Client: The target is a YCII-related domain-containing protein from an unclassified Peniophora: MSAGAANLTSATTPSVKHKFVVWAPDQVDALTRRLSVREAHLKGAGQLKEKGILLYGGATLTPESIAAIQPSEKKMTGSMLLYEAESIDVIREIIEKDVYYVNNVWDTGKIVIAPFVGAMPWPAN

The starting nanobody is: DVQLQASGGGSVQAGGSLRLSCVASQNISTFYGMGWYRQVPGSQRERVALISKFGPQYAGSVEGRFTISRDNAKNSIYLQMNNLKPEDSAVYYCRAITDELYWGQGTQVTVSS

Backbone model:
Amino acid sequence: MSAGAANLTSATTPSVKHKFVVWAPDQVDALTRRLSVREAHLKGAGQLKEKGILLYGGATLTPESIAAIQPSEKKMTGSMLLYEAESIDVIREIIEKDVYYVNNVWDTGKIVIAPFVGAMPWPAN
Amino acid sequence: DVQLQASGGGSVQAGGSLRLSCVASQNISTFYGMGWYRQVPGSQRERVALISKFGPQYAGSVEGRFTISRDNAKNSIYLQMNNLKPEDSAVYYCRAITDELYWGQGTQVTVSS
Repeated sequence: MSAGAANLTSATTPSVKHKFVVWAPDQVDALTRRLSVREAHLKGAGQLKEKGILLYGGATLTPESIAAIQPSEKKMTGSMLLYEAESIDVIREIIEKDVYYVNNVWDTGKIVIAPFVGAMPWPAN
Repeated sequence: DVQLQASGGGSVQAGGSLRLSCVASQNISTFYGMGWYRQVPGSQRERVALISKFGPQYAGSVEGRFTISRDNAKNSIYLQMNNLKPEDSAVYYCRAITDELYWGQGTQVTVSS
């Protein structure tokens, strides 16, 4: 019997990790709600980044926001997130506990979670 | 830690009603949200309803039939389930969402045709 029979997380049944991309558009009228809970969202994201689970993340913006001079003119429209975990079920749980999910910031019917494979090295900052 | 105690499950004929309750060990007004999920054997848990300070959300399959509510004074949420169908049969779990995610013990709902 291989080492995996004694321990499912041991050397013969290792936890293989996969990358997952999440595309999470906001509800149409969500910006005020997003801003009201953003600090809590960023705290949760920071914890996941420290654990190596969240690899990258950010907010999408309206096209007009690219030209905006004032920070207050940048209008967030959703989130893009890259995770690494053992399974898509882990990612679903992370997403479902996010304050943006809970507070109708994200349009939960439009969230896409997909396994991801990179075609090139991850860019430097 | 947050402890959650769910109750109110049982057996009912199709078309009937049940009311689930979940009491939390801490002040729920500080939580990001609370809700109900359900699971049939062999499937993942699915969201049934969620409530936050911005109001409720429902799965499409239960909208119009189920109502989630929140009583901060009793540290409780409820799920009123009306016009129950056999496909609503599942173990129902209460969930609390804070900085961490907590589950209650399941309560069985069985709807016979």

How does it sit?

Consultant: Structures and outcomes here are computer predictions, and real binding may differ. Numbering runs sequentially along each chain, not by an antibody scheme.

The site is mostly helical. The binder's CDR2 meets the target's Tyr101 to Asn104, and its CDR1 rests against the target's Ala40 and Val99. CDR3 forms salt bridges with the target's Glu96 and Lys43, while the framework's Gln44 hydrogen-bonds to the target's Asp89 and Arg92.

Client: The binder's Tyr32 touches the target's Ala40 and Val99, and its Ser52 hydrogen-bonds to the target's Asn103. Do Tyr32Asn and Ser52Asn make a stronger partner?

Consultant: No, a weaker one is predicted, with no reliable placement. Losing the ring or crowding position 52 could be responsible.

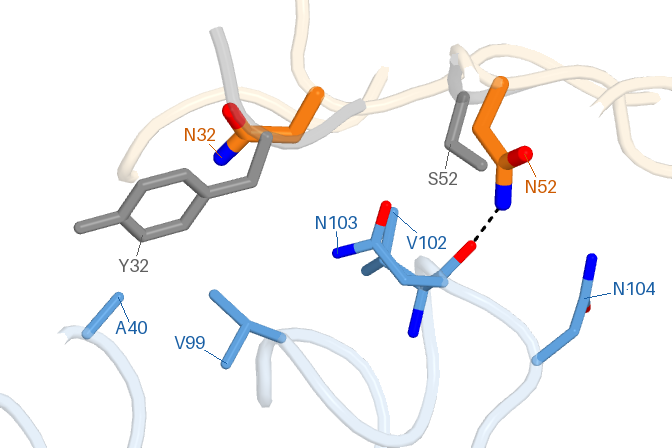
Tyr32Asn and Ser52Asn near the target's Val99 and Asn103, with old side chains gray, new ones orange and target residues blue. These views use one predicted model apiece and draw its polar contacts as dashes; the discussion ignores those that don't recur across predictions.

Client: The binder's Leu50 lies against the target's Tyr101, and its Ile97 against the target's Lys97 and Val102. Do Leu50Val and Ile97Arg undermine that?

Consultant: Yes, binding is expected to suffer, and the pose is uncertain. Valine may fall short, or arginine may be repelled by the target's lysine.

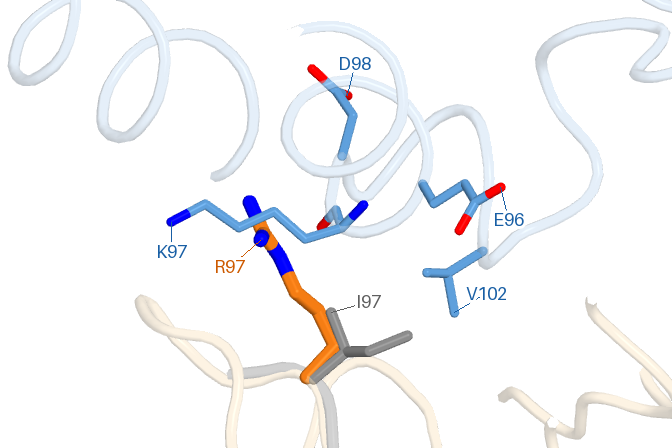
Ile97Arg, overlaid on the parent's pose, near the target's Lys97 and Val102.

Client: How would binding shift with Leu50Phe, at that same contact, and Asp99Tyr, where the binder pairs with the target's Lys43?

Consultant: It would likely weaken. No dependable pose emerges; the added bulk or the missing charge might explain it.

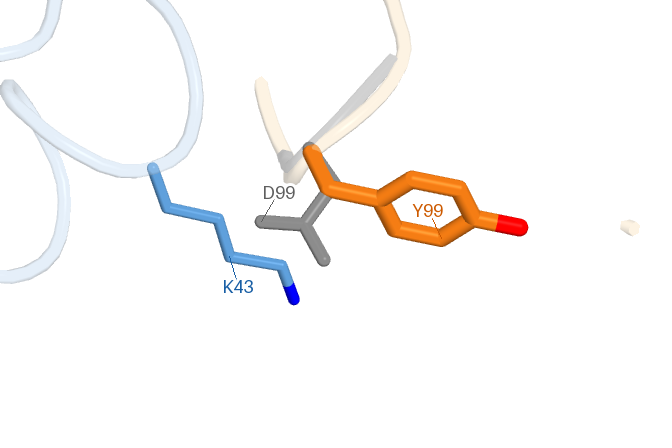
Asp99Tyr, overlaid on the parent's pose, near the target's Lys43.

Client: Do Tyr32Trp and Ser52Asp, again by the target's Val99 and Asn103, impair binding?

Consultant: Yes, in the model, which cannot settle on a placement. Both side chains grow, and either may fit poorly.

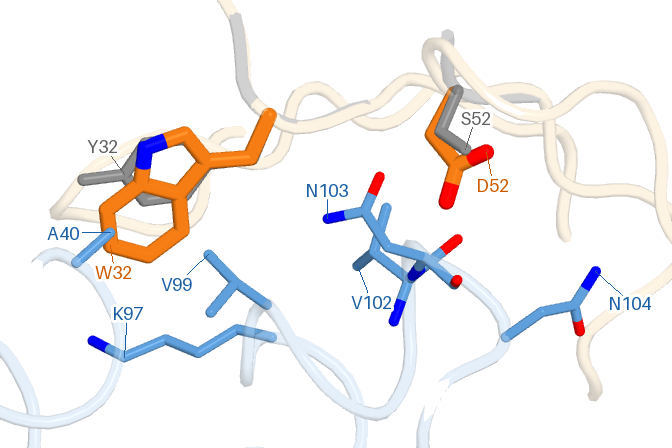
Tyr32Trp and Ser52Asp, overlaid on the parent's pose, near the target's Val99 and Asn103.

Client: The binder's Leu101 rests on the target's Lys97. What would you expect from Leu101Arg?

Consultant: Probably stronger binding, so this variant becomes the parent. Arginine keeps that contact and adds a salt bridge to the target's Glu93, which seems to outweigh the like charge of the lysine. The binder's Arg95 switches from the target's Glu96 to Glu93, and its Arg47 gains a hydrogen bond to the target's Tyr101.

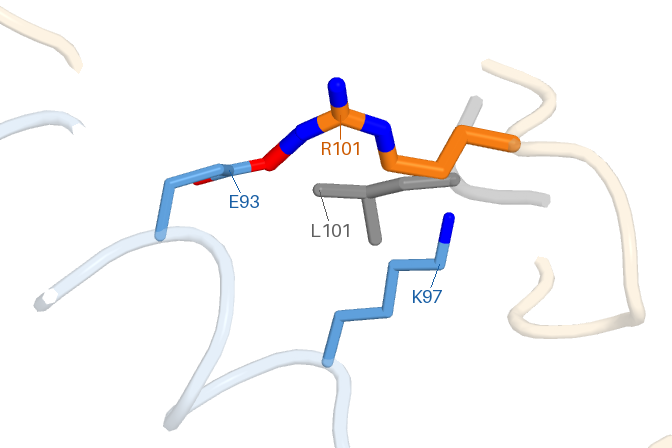
Leu101Arg with the target's Glu93 and Lys97.

Client: The binder's Leu50 now touches the target's Tyr101 and Val102. Its Phe54 lies against the target's Arg33 and Asn103, with a backbone hydrogen bond to Asn104. Do Leu50Lys and Phe54Gln make a stronger partner?

Consultant: No, a much weaker one is predicted, without a trustworthy pose. Both trade hydrophobic side chains for polar ones, plausibly costing close packing.

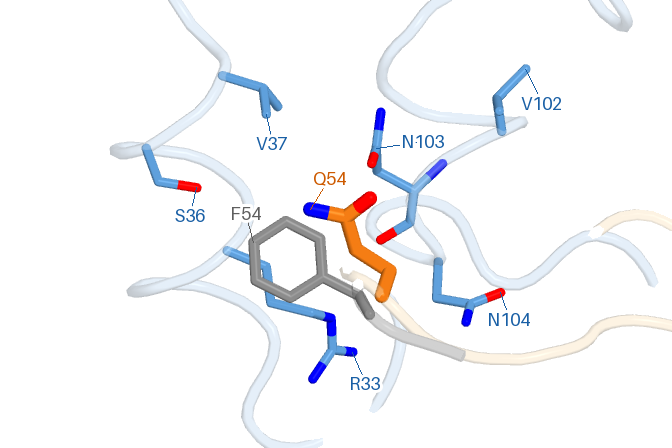
Phe54Gln, overlaid on the parent's pose, near the target's Arg33 and Asn103.

Client: The binder's Gln57 hydrogen-bonds to the target's Asn104 and the backbone of Tyr101 and Val102, while its Arg95 pairs with the target's Glu93. Do Gln57His and Arg95Ser undermine the parent?

Consultant: No, they build on it with a large predicted gain, and both carry forward. Histidine keeps the backbone bonds and lies against the target's Asn104, while Ser95 makes no lasting contact. The binder's Tyr37 and Arg101 now engage the target's Glu96, and its Glu100 pairs with the target's Lys97, though its Ser52 loses a bond to the target's Val102 backbone. Removing the bulky arginine may free its neighbors to reach the helix, but neither substitution can be credited alone.

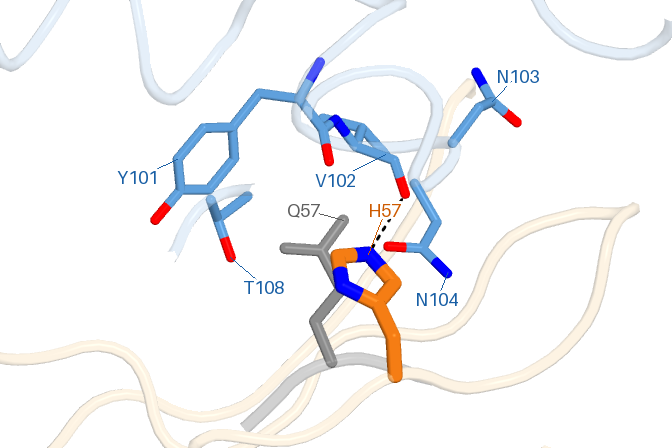
Gln57His with the target's Tyr101, Val102 and Asn104.

Client: The binder's Tyr32 touches the target's Val99, and its Arg101 bridges the target's Glu93 and Glu96. How would binding shift with Tyr32Lys and Arg101Asp?

Consultant: It would likely weaken sharply, and the placement is unresolved. Aspartate would face two acids, and lysine a hydrophobic patch.

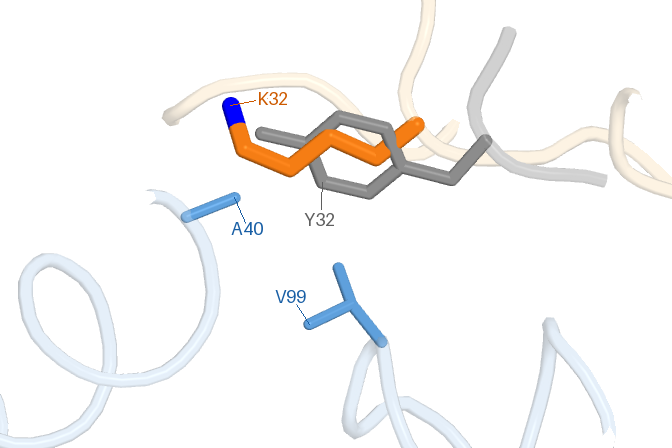
Tyr32Lys near the target's Ala40 and Val99.

Client: Do His57Arg and Arg101Leu impair binding, given the histidine's bonds to the target's backbone and the arginine's salt bridges?

Consultant: Yes, severely in the prediction, which offers no firm pose. Leucine cannot pair with glutamates, and arginine may be too long for position 57.

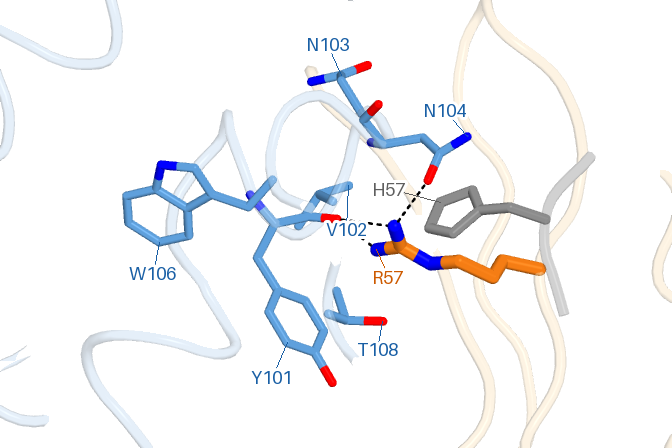
His57Arg near the target's Tyr101, Val102 and Asn104.

Client: What would you expect from Tyr32Thr and Glu100Asp, where the binder meets the target's Val99 and Lys97, respectively?

Consultant: Probably stronger binding, making this the parent. Thr32 touches the target's Val102 instead. Asp100 keeps the salt bridge, though it sits near the target's like-charged Glu93, and the binder's Ile97 loses touch with the target's Lys97. Compact threonine may fit more snugly, but these contacts don't clearly explain the gain.

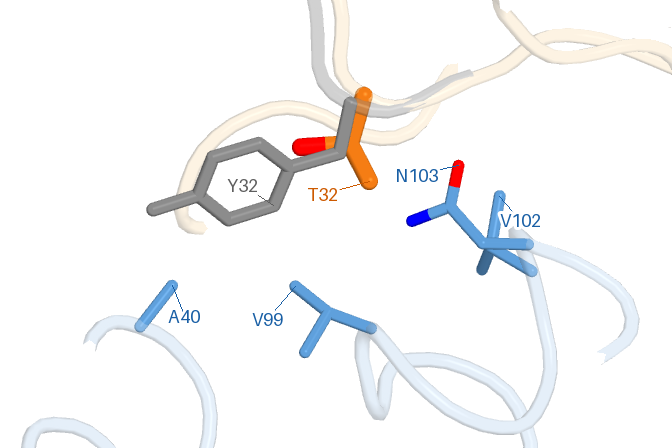
Tyr32Thr with the target's Val99 and Val102.

Client: Do Thr32Trp, at that valine contact, and Arg101Leu, at the target's two glutamates, make a stronger partner?

Consultant: No, a far weaker one is expected, with no credible placement. The salt bridges cannot form, and tryptophan may crowd the interface.

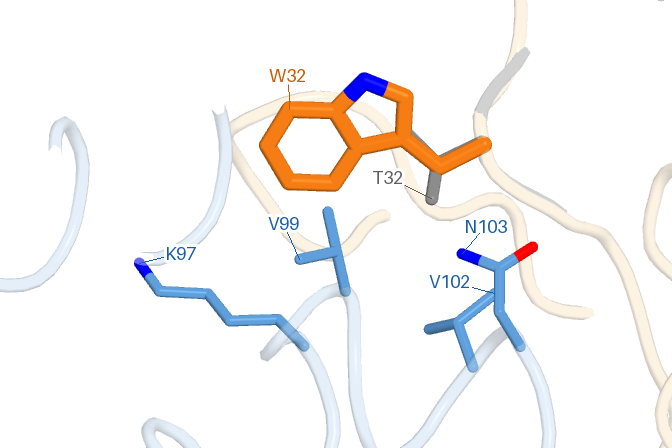
Thr32Trp near the target's Val99 and Val102.

Client: The binder's Thr32 and Ser52 both touch the target's Val102, and the serine bonds to the target's Asn103. Do Thr32Glu and Ser52Asn undermine that?

Consultant: Yes, badly, according to the model, and the pose is unclear. A charge beside valine may be costly, as may extra size at position 52.

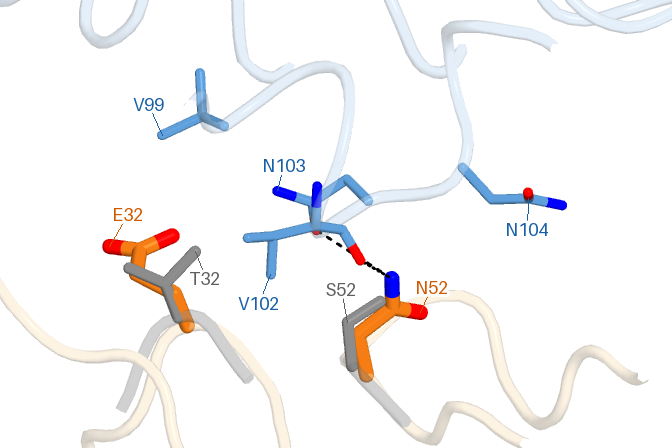
Thr32Glu and Ser52Asn near the target's Val102 and Asn103.

Client: The binder's His57 bonds to the target's Val102 backbone, and its Arg101 still bridges both glutamates. How would binding shift with His57Asn and Arg101Ile?

Consultant: It would likely weaken. Asn57 bonds instead to the target's Tyr101 backbone and Asn104. Ile101 touches only the target's Lys97, which the binder's Ile97 also regains, and the binder's Tyr37 no longer rests against the target's Glu96. The lost salt bridges are a plausible cause.

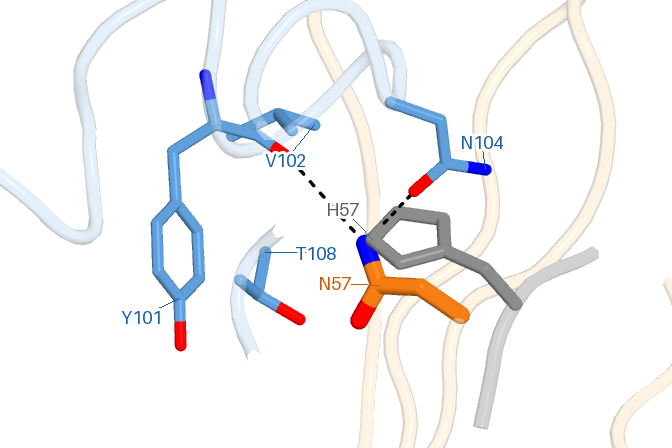
His57Asn with the target's Tyr101, Val102 and Asn104.

Client: Do Leu50Thr and Asp100Val, where the binder meets the target's Tyr101 and Lys97, impair binding?

Consultant: Yes, a large loss is predicted, with the docking left in doubt. Threonine offers the ring less hydrophobic surface, and valine cannot form a salt bridge; either could matter.

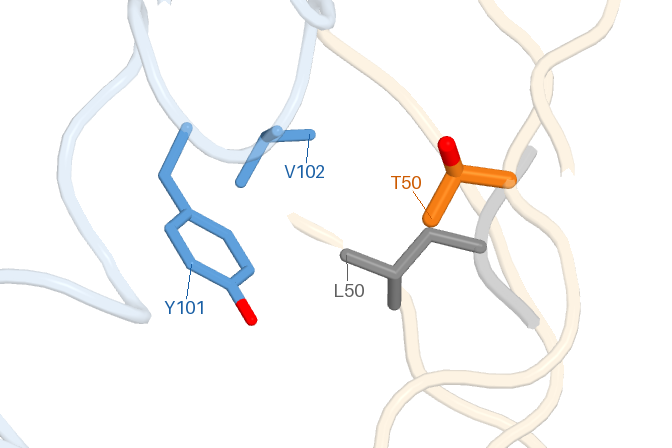
Leu50Thr near the target's Tyr101 and Val102.

Client: What would you expect from Ser52Asn and His57Asn together, where the binder hydrogen-bonds to the target's Asn103 and Val102 backbone?

Consultant: Probably much weaker binding. Asn52 bonds to the target's Val102 backbone and Asn104, while Asn57 only grazes the target's Gln27, Asn104 and Thr108. The binder's Tyr37 also loses its bond to the target's Glu96. Since Asn57 makes hydrogen bonds when serine is at 52, the larger Asn52 may be displacing it.

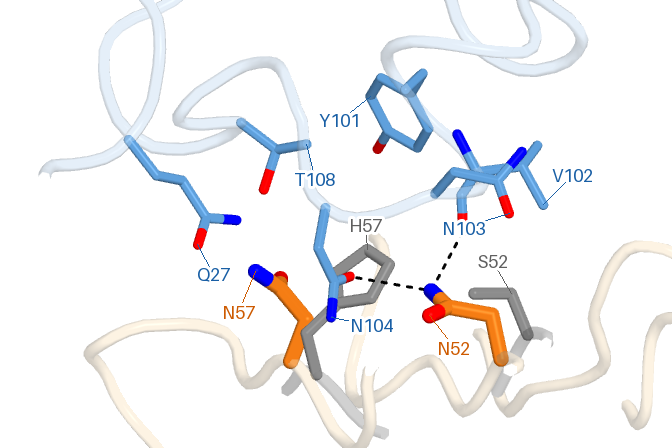
Ser52Asn and His57Asn with the target's Val102, Asn103 and Asn104.

Client: Do Leu50Gly and Ser52Gln, by the target's Tyr101 and Asn103, make a stronger partner?

Consultant: No, a much weaker one is predicted, with no convincing pose. Glycine probably leaves a gap, while glutamine may overfill serine's space.

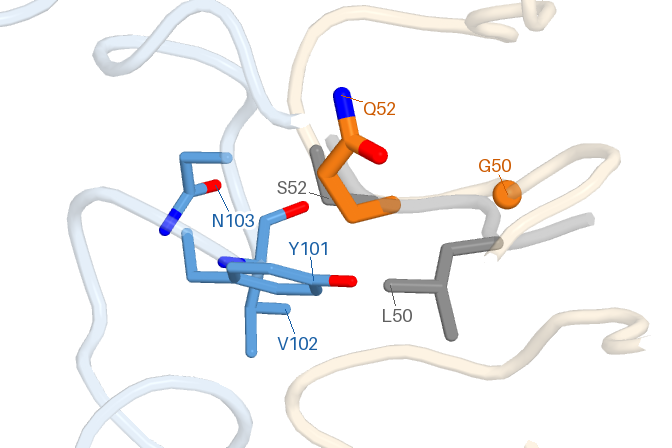
Leu50Gly and Ser52Gln near the target's Tyr101, Val102 and Asn103.

Client: Which design comes out best?

Consultant: The one carrying Tyr32Thr, Gln57His, Arg95Ser, Glu100Asp and Leu101Arg. It is predicted to bind far better than the start, with a confidently modelled interface: DVQLQASGGGSVQAGGSLRLSCVASQNISTFTGMGWYRQVPGSQRERVALISKFGPHYAGSVEGRFTISRDNAKNSIYLQMNNLKPEDSAVYYCSAITDDRYWGQGTQVTVSS

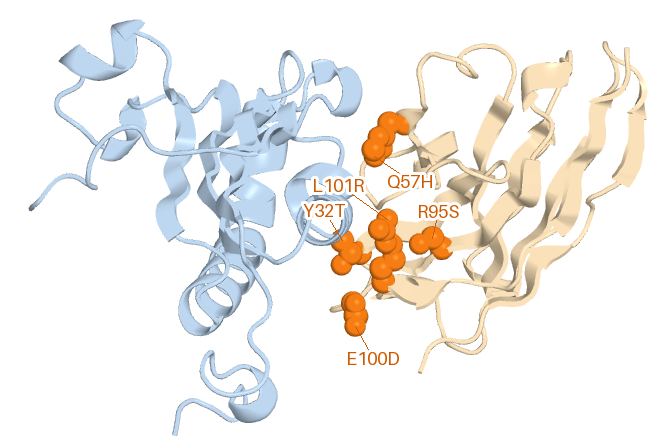
The final complex, target pale blue and binder pale orange, with side chains that differ from the start as orange spheres.

Client: What does this target want from a binder?

Consultant: The predictions favor matching charges along the target's helix: binder Arg101 for its Glu93 and Glu96, and an acid at binder position 100 for its Lys97. The binder's Tyr37 adds a hydrogen bond to that Glu96, with a small serine at position 95.

Around the target's Tyr101 to Asn104, they favor a close fit. The binder's Leu50 and Arg47 meet the tyrosine, its Thr32 and Ile97 the valine, and its Ser52 and Phe54 the target's Asn103, while its His57 bonds to the backbone.

In the binder, they argue against enlarging Ser52, replacing Leu50, removing the positive charge at 101, or putting tryptophan or a charge at 32. Only Leu101Arg is assessed alone, so the other preferences are inferred from paired substitutions.